Nanobody substitutions against the protease Prp

A glutamine sits midway along a helix of the target, a polar side chain among alanines and a methionine. This helix and a neighboring strand form the site studied here on Prp, a ribosomal processing cysteine protease from Clostridia. None of these nanobodies has been made or assayed, so structures and outcomes alike are computed.

Target sequence: MTEITVFLKGGKPIGFDAHGHTGYAECGEDIVCAAVSAITQTAAMGVSELVRCPAALEIKYGGLYLMLEKTVKGSKLQQAELILGTMLLGLRSVEQDYSDYLKLTEREV

Starting nanobody: QVQLQESGGGLVQAGGSLRLSCAVSGITSSNYFAYWYRQAPGKQRELVAIINSLGLSLYADSAKGRFTISRDNTKNTVYLQMDNLKPEDTAVYYCNALFSFTFYWGQGTQVTVSS

A model of the two together, with the target as the first chain:
């Protein structure tokens, strides 16, 4: 099972923690894990490379963690929140169809 | 059949450079994500870099500023340029691709950085 926590501040997504027991390296045959990997990695790429938004980013075997830095404000914050909001829509869609394989938690911080 | 074959590894002195290649066959379009992973002795395999079909990339902190992932869609090949190599970069480097909701792995290429 793939587990994802999306962190909210004032109802707006500002980060996420994606992990699973099998990790990214072992999910090549798991269609849900592949979909979640594509969605979360694309969001992280958008925040990092398109917005160039300061964020804590940890890429490790079995997990991907991203959290916007507290100093982020203005248009960079709004753009990053839009990208993460789009990610969240995609993850909710996957969970709706594949709830046995994906646990999505939204947590206000 | 989708196959990934890494090449370009070897022995290099600290401060040196290597360019790894990953030849992708069995995928006739450029519409896939590509990855470099590495695994050092006694450590977990770690993600080094990601590149999408448009050339947008993401790097682990250990790779930022020293490594560059790139791709040549006309040759269907993914590269990892490694500059200013350090002994802690010694590992087996693996190419990986996400295509059609499936991950495909190469066999790995050894990189050894001597001090």
């Amino acid at each position: 099972m793939t587990e994802i926590t999306v962190f909210l501040k004032g109802g707006k997504p500002i980060g996420f923690d994606a992990h699973g027991h099998t990790g990214y390296a072992e999910c090549g045959e798991d269609i849900v894990c592949a979909a979640v990997s594509a969605i979360t990695q694309t969001a992280a790429m958008g925040v990092s490379e398109l917005v160039r938004c300061p964020a804590a980013l940890e890429i490790k075997y079995g997990g991907l963690y991203l959290m916007l830095e507290k100093t982020v404000k203005g248009s960079k914050l709004q753009q990053a929140e839009l990208i993460l909001g789009t990610m969240l829509l995609g993850l909710r869609s996957v969970e709706q169809d594949y709830s046995d394989y994906l646990k999505l938690t939204e947590r206000e911080v | 059949q989708v196959q990934l074959q890494e090449s370009g590894g070897g022995l290099v002195q600290a401060g040196g450079s290597l360019r790894l290649s990953c030849a992708v066959s069995g995928i006739t379009s450029s519409n896939y994500f590509a990855y470099w992973y590495r695994q050092a002795p006694g450590k977990q395999r770690e993600l080094v870099a990601i590149i999408n079909s448009l050339g947008l990339s993401l790097y682990a902190d250990s790779a930022k500023g020293r490594f560059t992932i790139s791709r040549d869609n006309t040759k269907n090949t993914v590269y990892l340029q490694m500059d200013n190599l350090k002994p802690e970069d010694t590992a087996v480097y693996y190419c990986n691709a996400l295509f059609s909701f499936t991950f495909y792995w190469g066999q790995g290429t050894q990189v050894t950085v001597s001090s």

Numbering runs sequentially along each chain and follows no antibody scheme. Every substitution is in the binder.

Trial 1. Could S100G with F103L, both in CDR3, weaken the starting design's interaction with the target?

Prediction: Yes, they likely weaken it. Binder S100 has no lasting contact, while F103 rests against target C27 and A34. The variant finds no reliable placement. Losing the ring or making the loop more flexible could each be responsible.

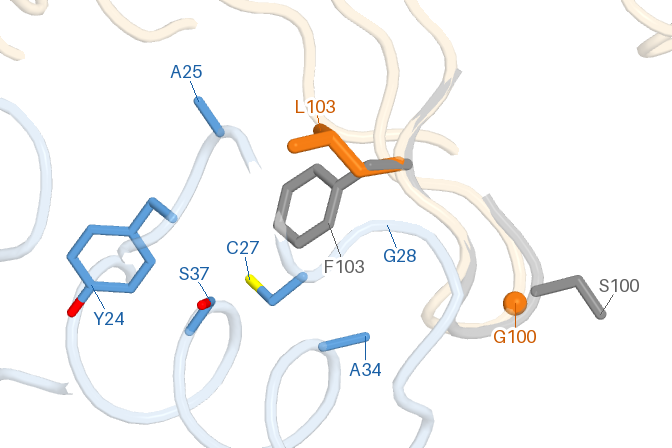
S100G and F103L overlaid on the earlier pose near target C27 and A34, with old side chains gray, new ones orange and target residues blue. The close-ups each come from a single predicted structure, whose polar contacts are dashed; some don't hold up in repeat predictions, and the text doesn't count them.

Trial 2. Does the variant with S57T and F103H still hold onto the target as well as before?

Prediction: No, it should hold less well. Binder S57, in CDR2, only grazes target M45 and E49. Histidine keeps a ring at binder position 103 but is more polar, which may suit target C27 and A34 poorly. The variant's position is too uncertain to confirm this.

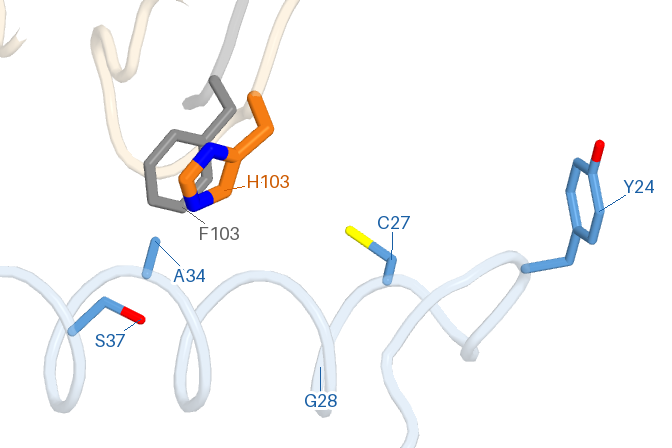
F103H beside target Y24, C27 and A34.

Trial 3. With L56D, is binding tightened or loosened?

Prediction: Loosened, by the look of the model. Binder L56, in CDR2, leans on target L50, and the aspartate variant has no dependable pose. A charged group is probably costly where a leucine meets nonpolar surface.

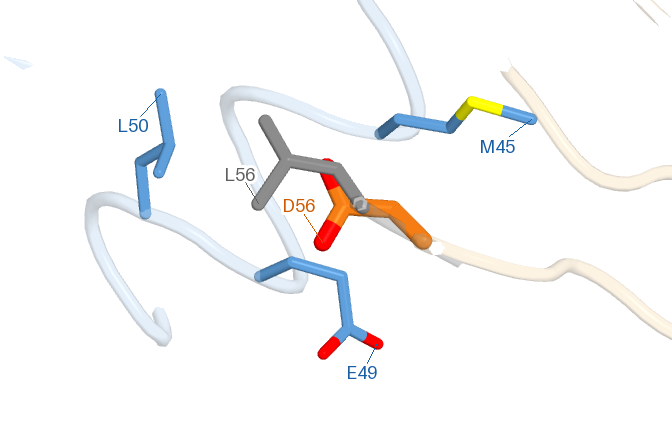
L56D near target M45, E49 and L50.

Trial 4. Could I51Y with L58Q, both in CDR2, weaken the interaction?

Prediction: Yes, weakening is expected. Binder I51 hardly reaches target M45, but L58 nestles among target A44, M45, L57 and I59. No clear pose emerges afterward. Glutamine may be too polar for that patch, or the bulky tyrosine may disturb the loop.

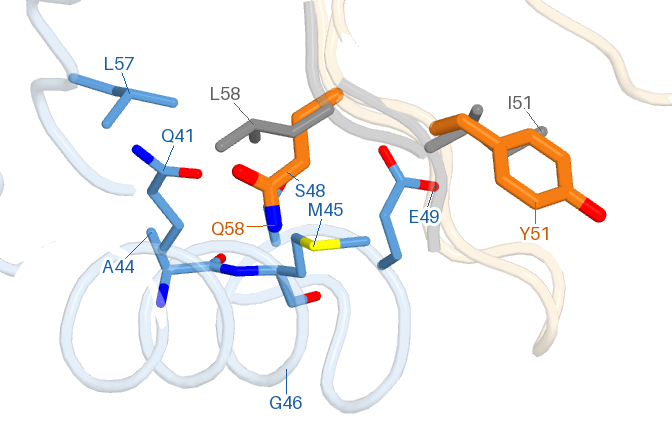
I51Y and L58Q overlaid on the earlier pose, with target A44, M45 and L57.

Trial 5. Does the variant with F101V and F103K hold on as well as before?

Prediction: No, its expected hold is weaker. Binder F101 covers target I31, A34 and A35, beside the patch under binder F103. With both rings gone, the model cannot place the binder confidently. Reduced nonpolar surface and the new charge are both plausible causes.

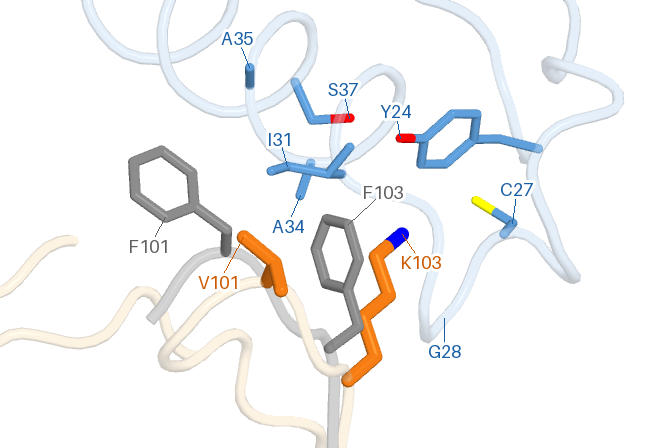
F101V and F103K near target C27, I31, A34 and A35.

Trial 6. With S57L and Y59I in CDR2, is binding tightened or loosened?

Prediction: Loosened, as modelled, so the starting design remains the best so far. Binder S57 skims target M45 and E49, and binder Y59 skims target I59. The variant has no settled pose, and such faint contacts do not explain the loss.

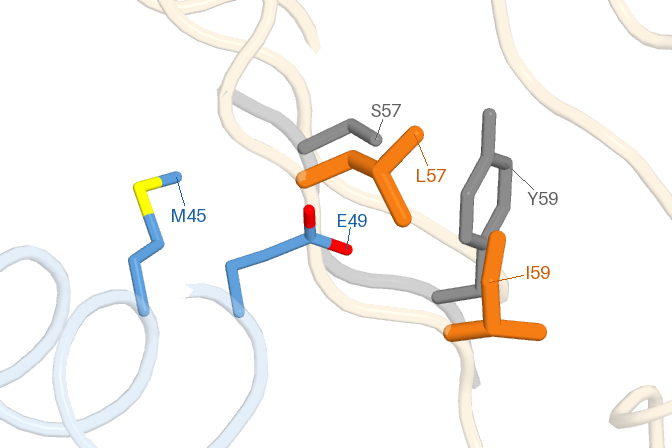
S57L and Y59I with target M45 and E49.

Trial 7. Could N52L, in CDR2, weaken the interaction?

Prediction: Unlikely; it should strengthen it greatly. Binder N52 touches target M45, whereas leucine lies against both Q41 and M45, one helical turn apart. A nonpolar side chain probably fits the methionine and the glutamine's carbon stem better than an amide does.

The binder also shifts. Its F33 meets target Q41, its L54 meets M45, and its I50 moves from target Q41 to I59. Binder L56 leaves target L50, and binder L58 leaves M45. N52L is carried forward.

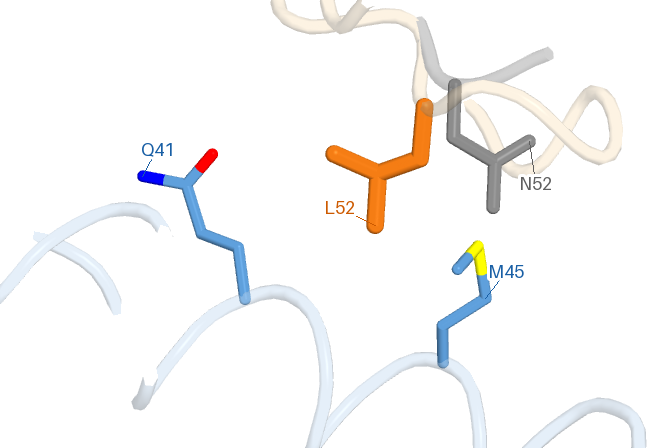
N52L against target Q41 and M45, with the old binder overlaid on the new pose.

Trial 8. Does the Y35W variant hold on as well as the best design so far?

Prediction: No, it should hold far less well. Binder Y35, in CDR1, both presses against target Q41 and hydrogen bonds to it. The tryptophan variant cannot be placed reliably, perhaps because the larger ring crowds this spot and lacks tyrosine's hydroxyl.

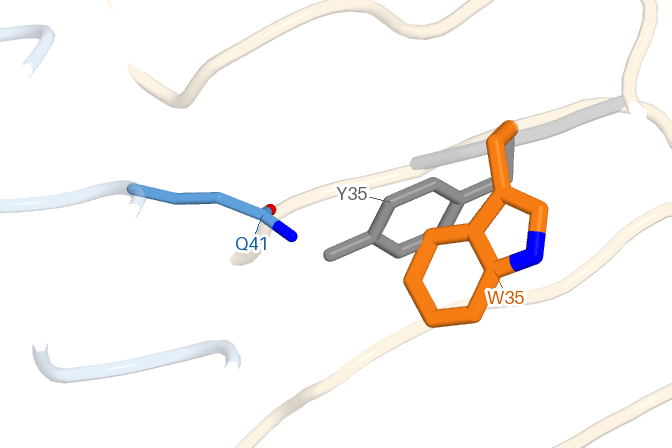
Y35W overlaid on the earlier pose beside target Q41.

Trial 9. With L56N and L98W, is binding tightened or loosened?

Prediction: Greatly loosened, by the look of the model. Binder L56 now rests on target L57, while L98, in CDR3, fits against target A34, S37 and A38. The variant's pose is unresolved. Tryptophan may be too large so near the helix, and asparagine too polar for its leucine partner.

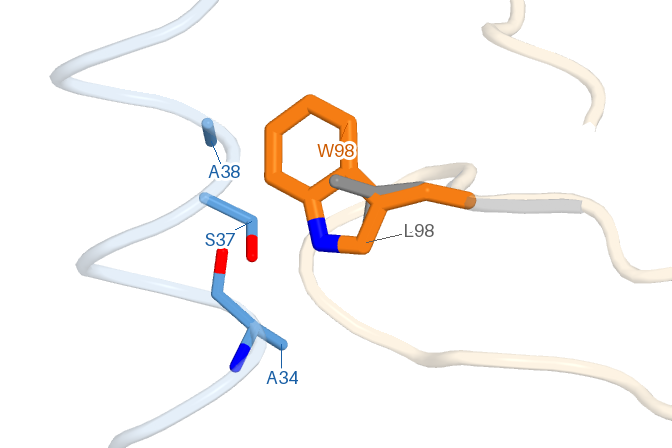
L98W overlaid on the earlier pose against target A34, S37 and A38.

Trial 10. Could S53W with L58R, both in CDR2, weaken the interaction?

Prediction: Yes, a large weakening is expected. Binder S53 just brushes target M45, and binder L58 lies on target L57 and I59. No trustworthy arrangement emerges afterward. Arginine's charge may suit those nonpolar strand residues poorly, and either new side chain could be too bulky.

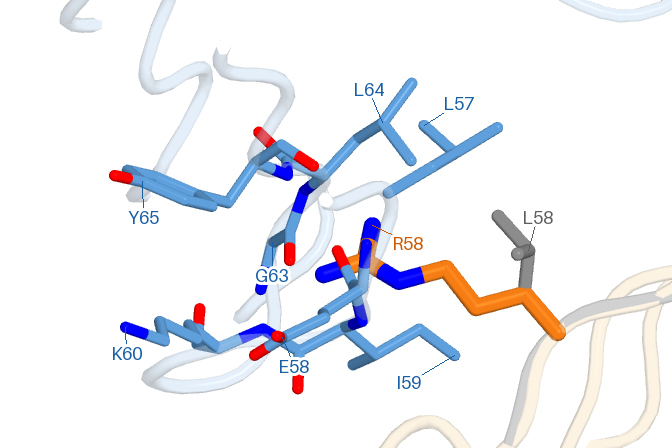
L58R overlaid on the earlier pose near target L57, E58 and I59.

Trial 11. Does the variant with F33T and L98K keep its hold?

Prediction: No, its expected hold is far weaker. Binder F33, in CDR1, spans target Q41 and M45, which threonine is probably too short to do. Lysine brings charge to where binder L98 meets target A34, S37 and A38. The variant has no convincing pose, and the two effects cannot be separated.

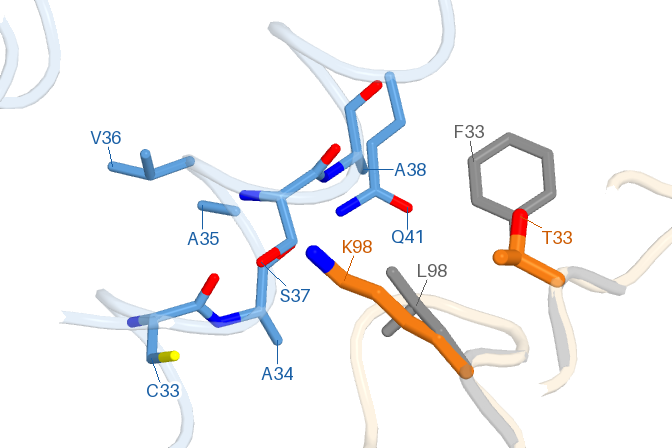
F33T and L98K overlaid on the earlier pose along target A34, S37, A38 and Q41.

Trial 12. With L58A and F101L, is binding tightened or loosened?

Prediction: Greatly tightened, as modelled. Binder position 58 exchanges target I59 for E58 while keeping L57, and position 101 moves from target A38 to A34. Binder I50 also gains target L64, and binder L56 gains A44 and S48. Smaller nonpolar side chains may let their neighbors settle closer, though neither substitution can be credited alone. Both join N52L in the best design so far.

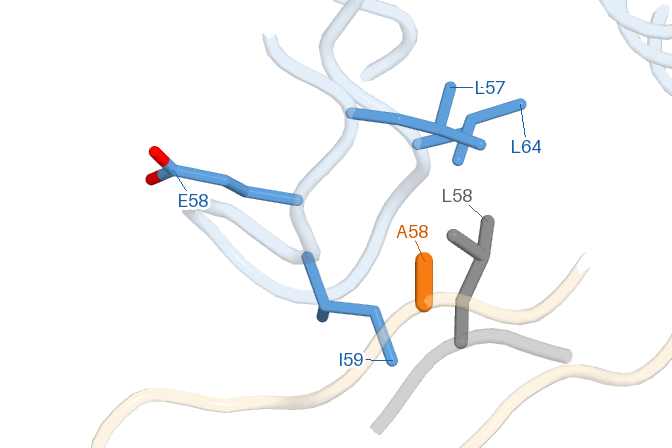
L58A beside target L57, E58, I59 and L64.

Trial 13. Could S57T alone weaken the interaction?

Prediction: Unlikely; it should stay similar. Serine and threonine alike only graze target L57. Binder F103 picks up target G28 without evident benefit, and S57T is not kept. This points toward F103H as the cause in trial 2, although the pose has since changed.

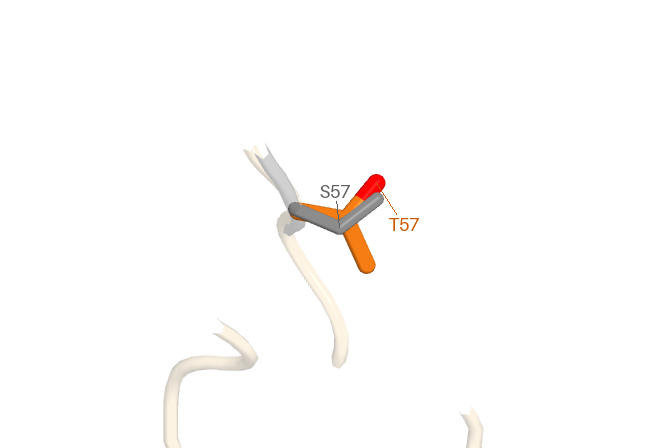
S57T, with no target residue near enough to be drawn.

Trial 14. Does the variant with I50Q and F103Y hold on as well as before?

Prediction: No, it should hold far less well. Binder I50, in CDR2, contacts target I59 and L64, whereas glutamine keeps only I59. Binder F103 sits on target C33 and A34, but tyrosine meets target Y61 in a shifted pose. Binder A58 gains target I59, while L98 and L101 both lose target A34. Added polarity at either position may unseat CDR3 from the start of the helix.

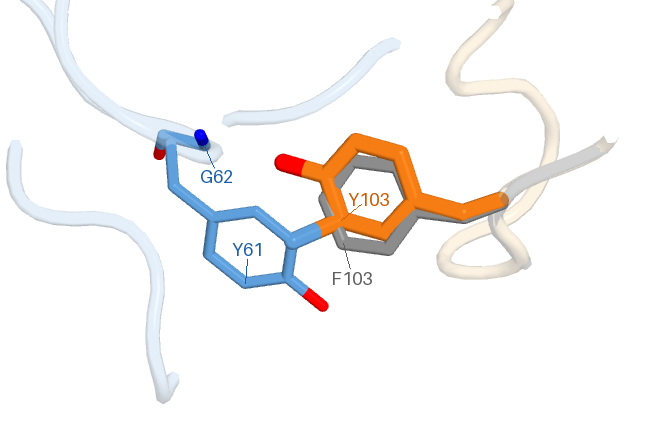
F103Y near target Y61 and G62, with the old binder overlaid on the new pose.

Trial 15. With L52V, is binding tightened or loosened?

Prediction: Loosened, by the look of the model. Valine still touches target Q41 and M45. Binder L54 loses M45, while binder L56 gains it and S53 forms a hydrogen bond to target E49. These exchanges do not clearly explain the loss, but leucine's longer reach may fill the space better.

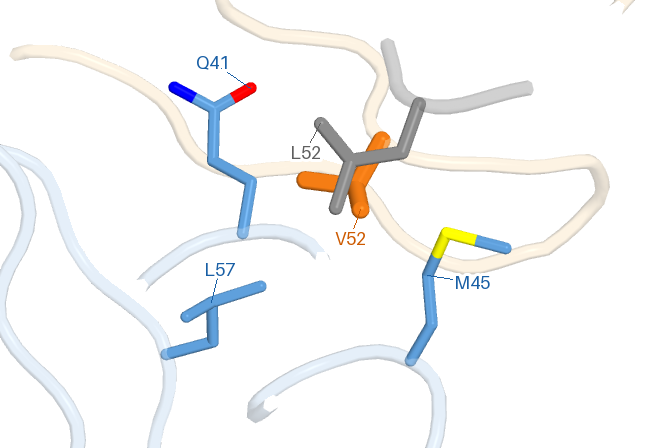
L52V with target Q41, M45 and L57.

Trial 16. Could L56Q with F103S weaken the interaction?

Prediction: Yes, a large weakening is expected. Binder position 56 keeps target L57 but loses A44 and S48. Position 103 trades packing against target C33 and A34 for a hydrogen bond to the C27 backbone. Binder framework residues R45 and W105 reach target E26, the arginine through a salt bridge, and binder D61 no longer sits near the like-charged target E58. These gains apparently cannot replace the lost packing.

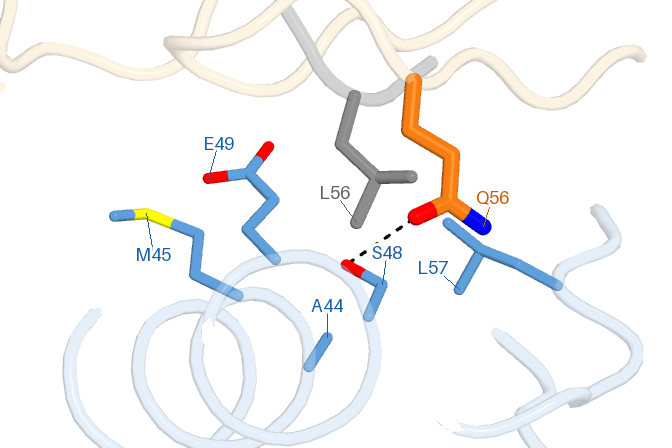
L56Q near target A44, S48 and L57.

The best design overall comes from trial 12. It carries N52L, L58A and F101L, and is predicted to bind far better than the start, with a confidently modelled interface.

Final sequence: QVQLQESGGGLVQAGGSLRLSCAVSGITSSNYFAYWYRQAPGKQRELVAIILSLGLSAYADSAKGRFTISRDNTKNTVYLQMDNLKPEDTAVYYCNALFSLTFYWGQGTQVTVSS

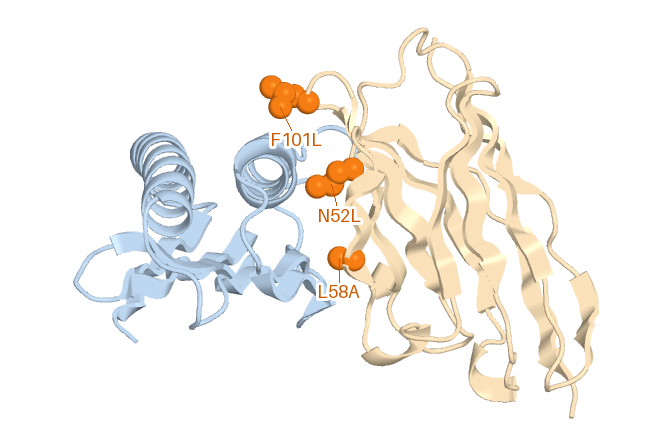
The whole final complex, with the target pale blue, the binder pale orange and the N52L, L58A and F101L side chains as orange spheres.

The predictions favor a largely nonpolar cover for the target helix. Around target Q41 and M45, that means binder F33, L54 and a leucine at 52 in preference to asparagine or valine, with Y35 hydrogen bonding to Q41. From target C33 to A38, it means binder L98, L101 and F103, although these positions are only ever changed in pairs of substitutions.

Along the target strands, the predictions favor nonpolar binder residues at 50 and 56, and a small alanine at 58 when paired with L101. Binder Y59 adds a backbone hydrogen bond to target I59, and binder K64 a salt bridge to target E58. The predictions disfavor charge at binder position 56 and tryptophan at 35 and, less directly, added polarity at 50, 56, 58 or 103 and bulk or charge at 98. New hydrogen bonds and salt bridges appear to be a poor trade here for close nonpolar packing.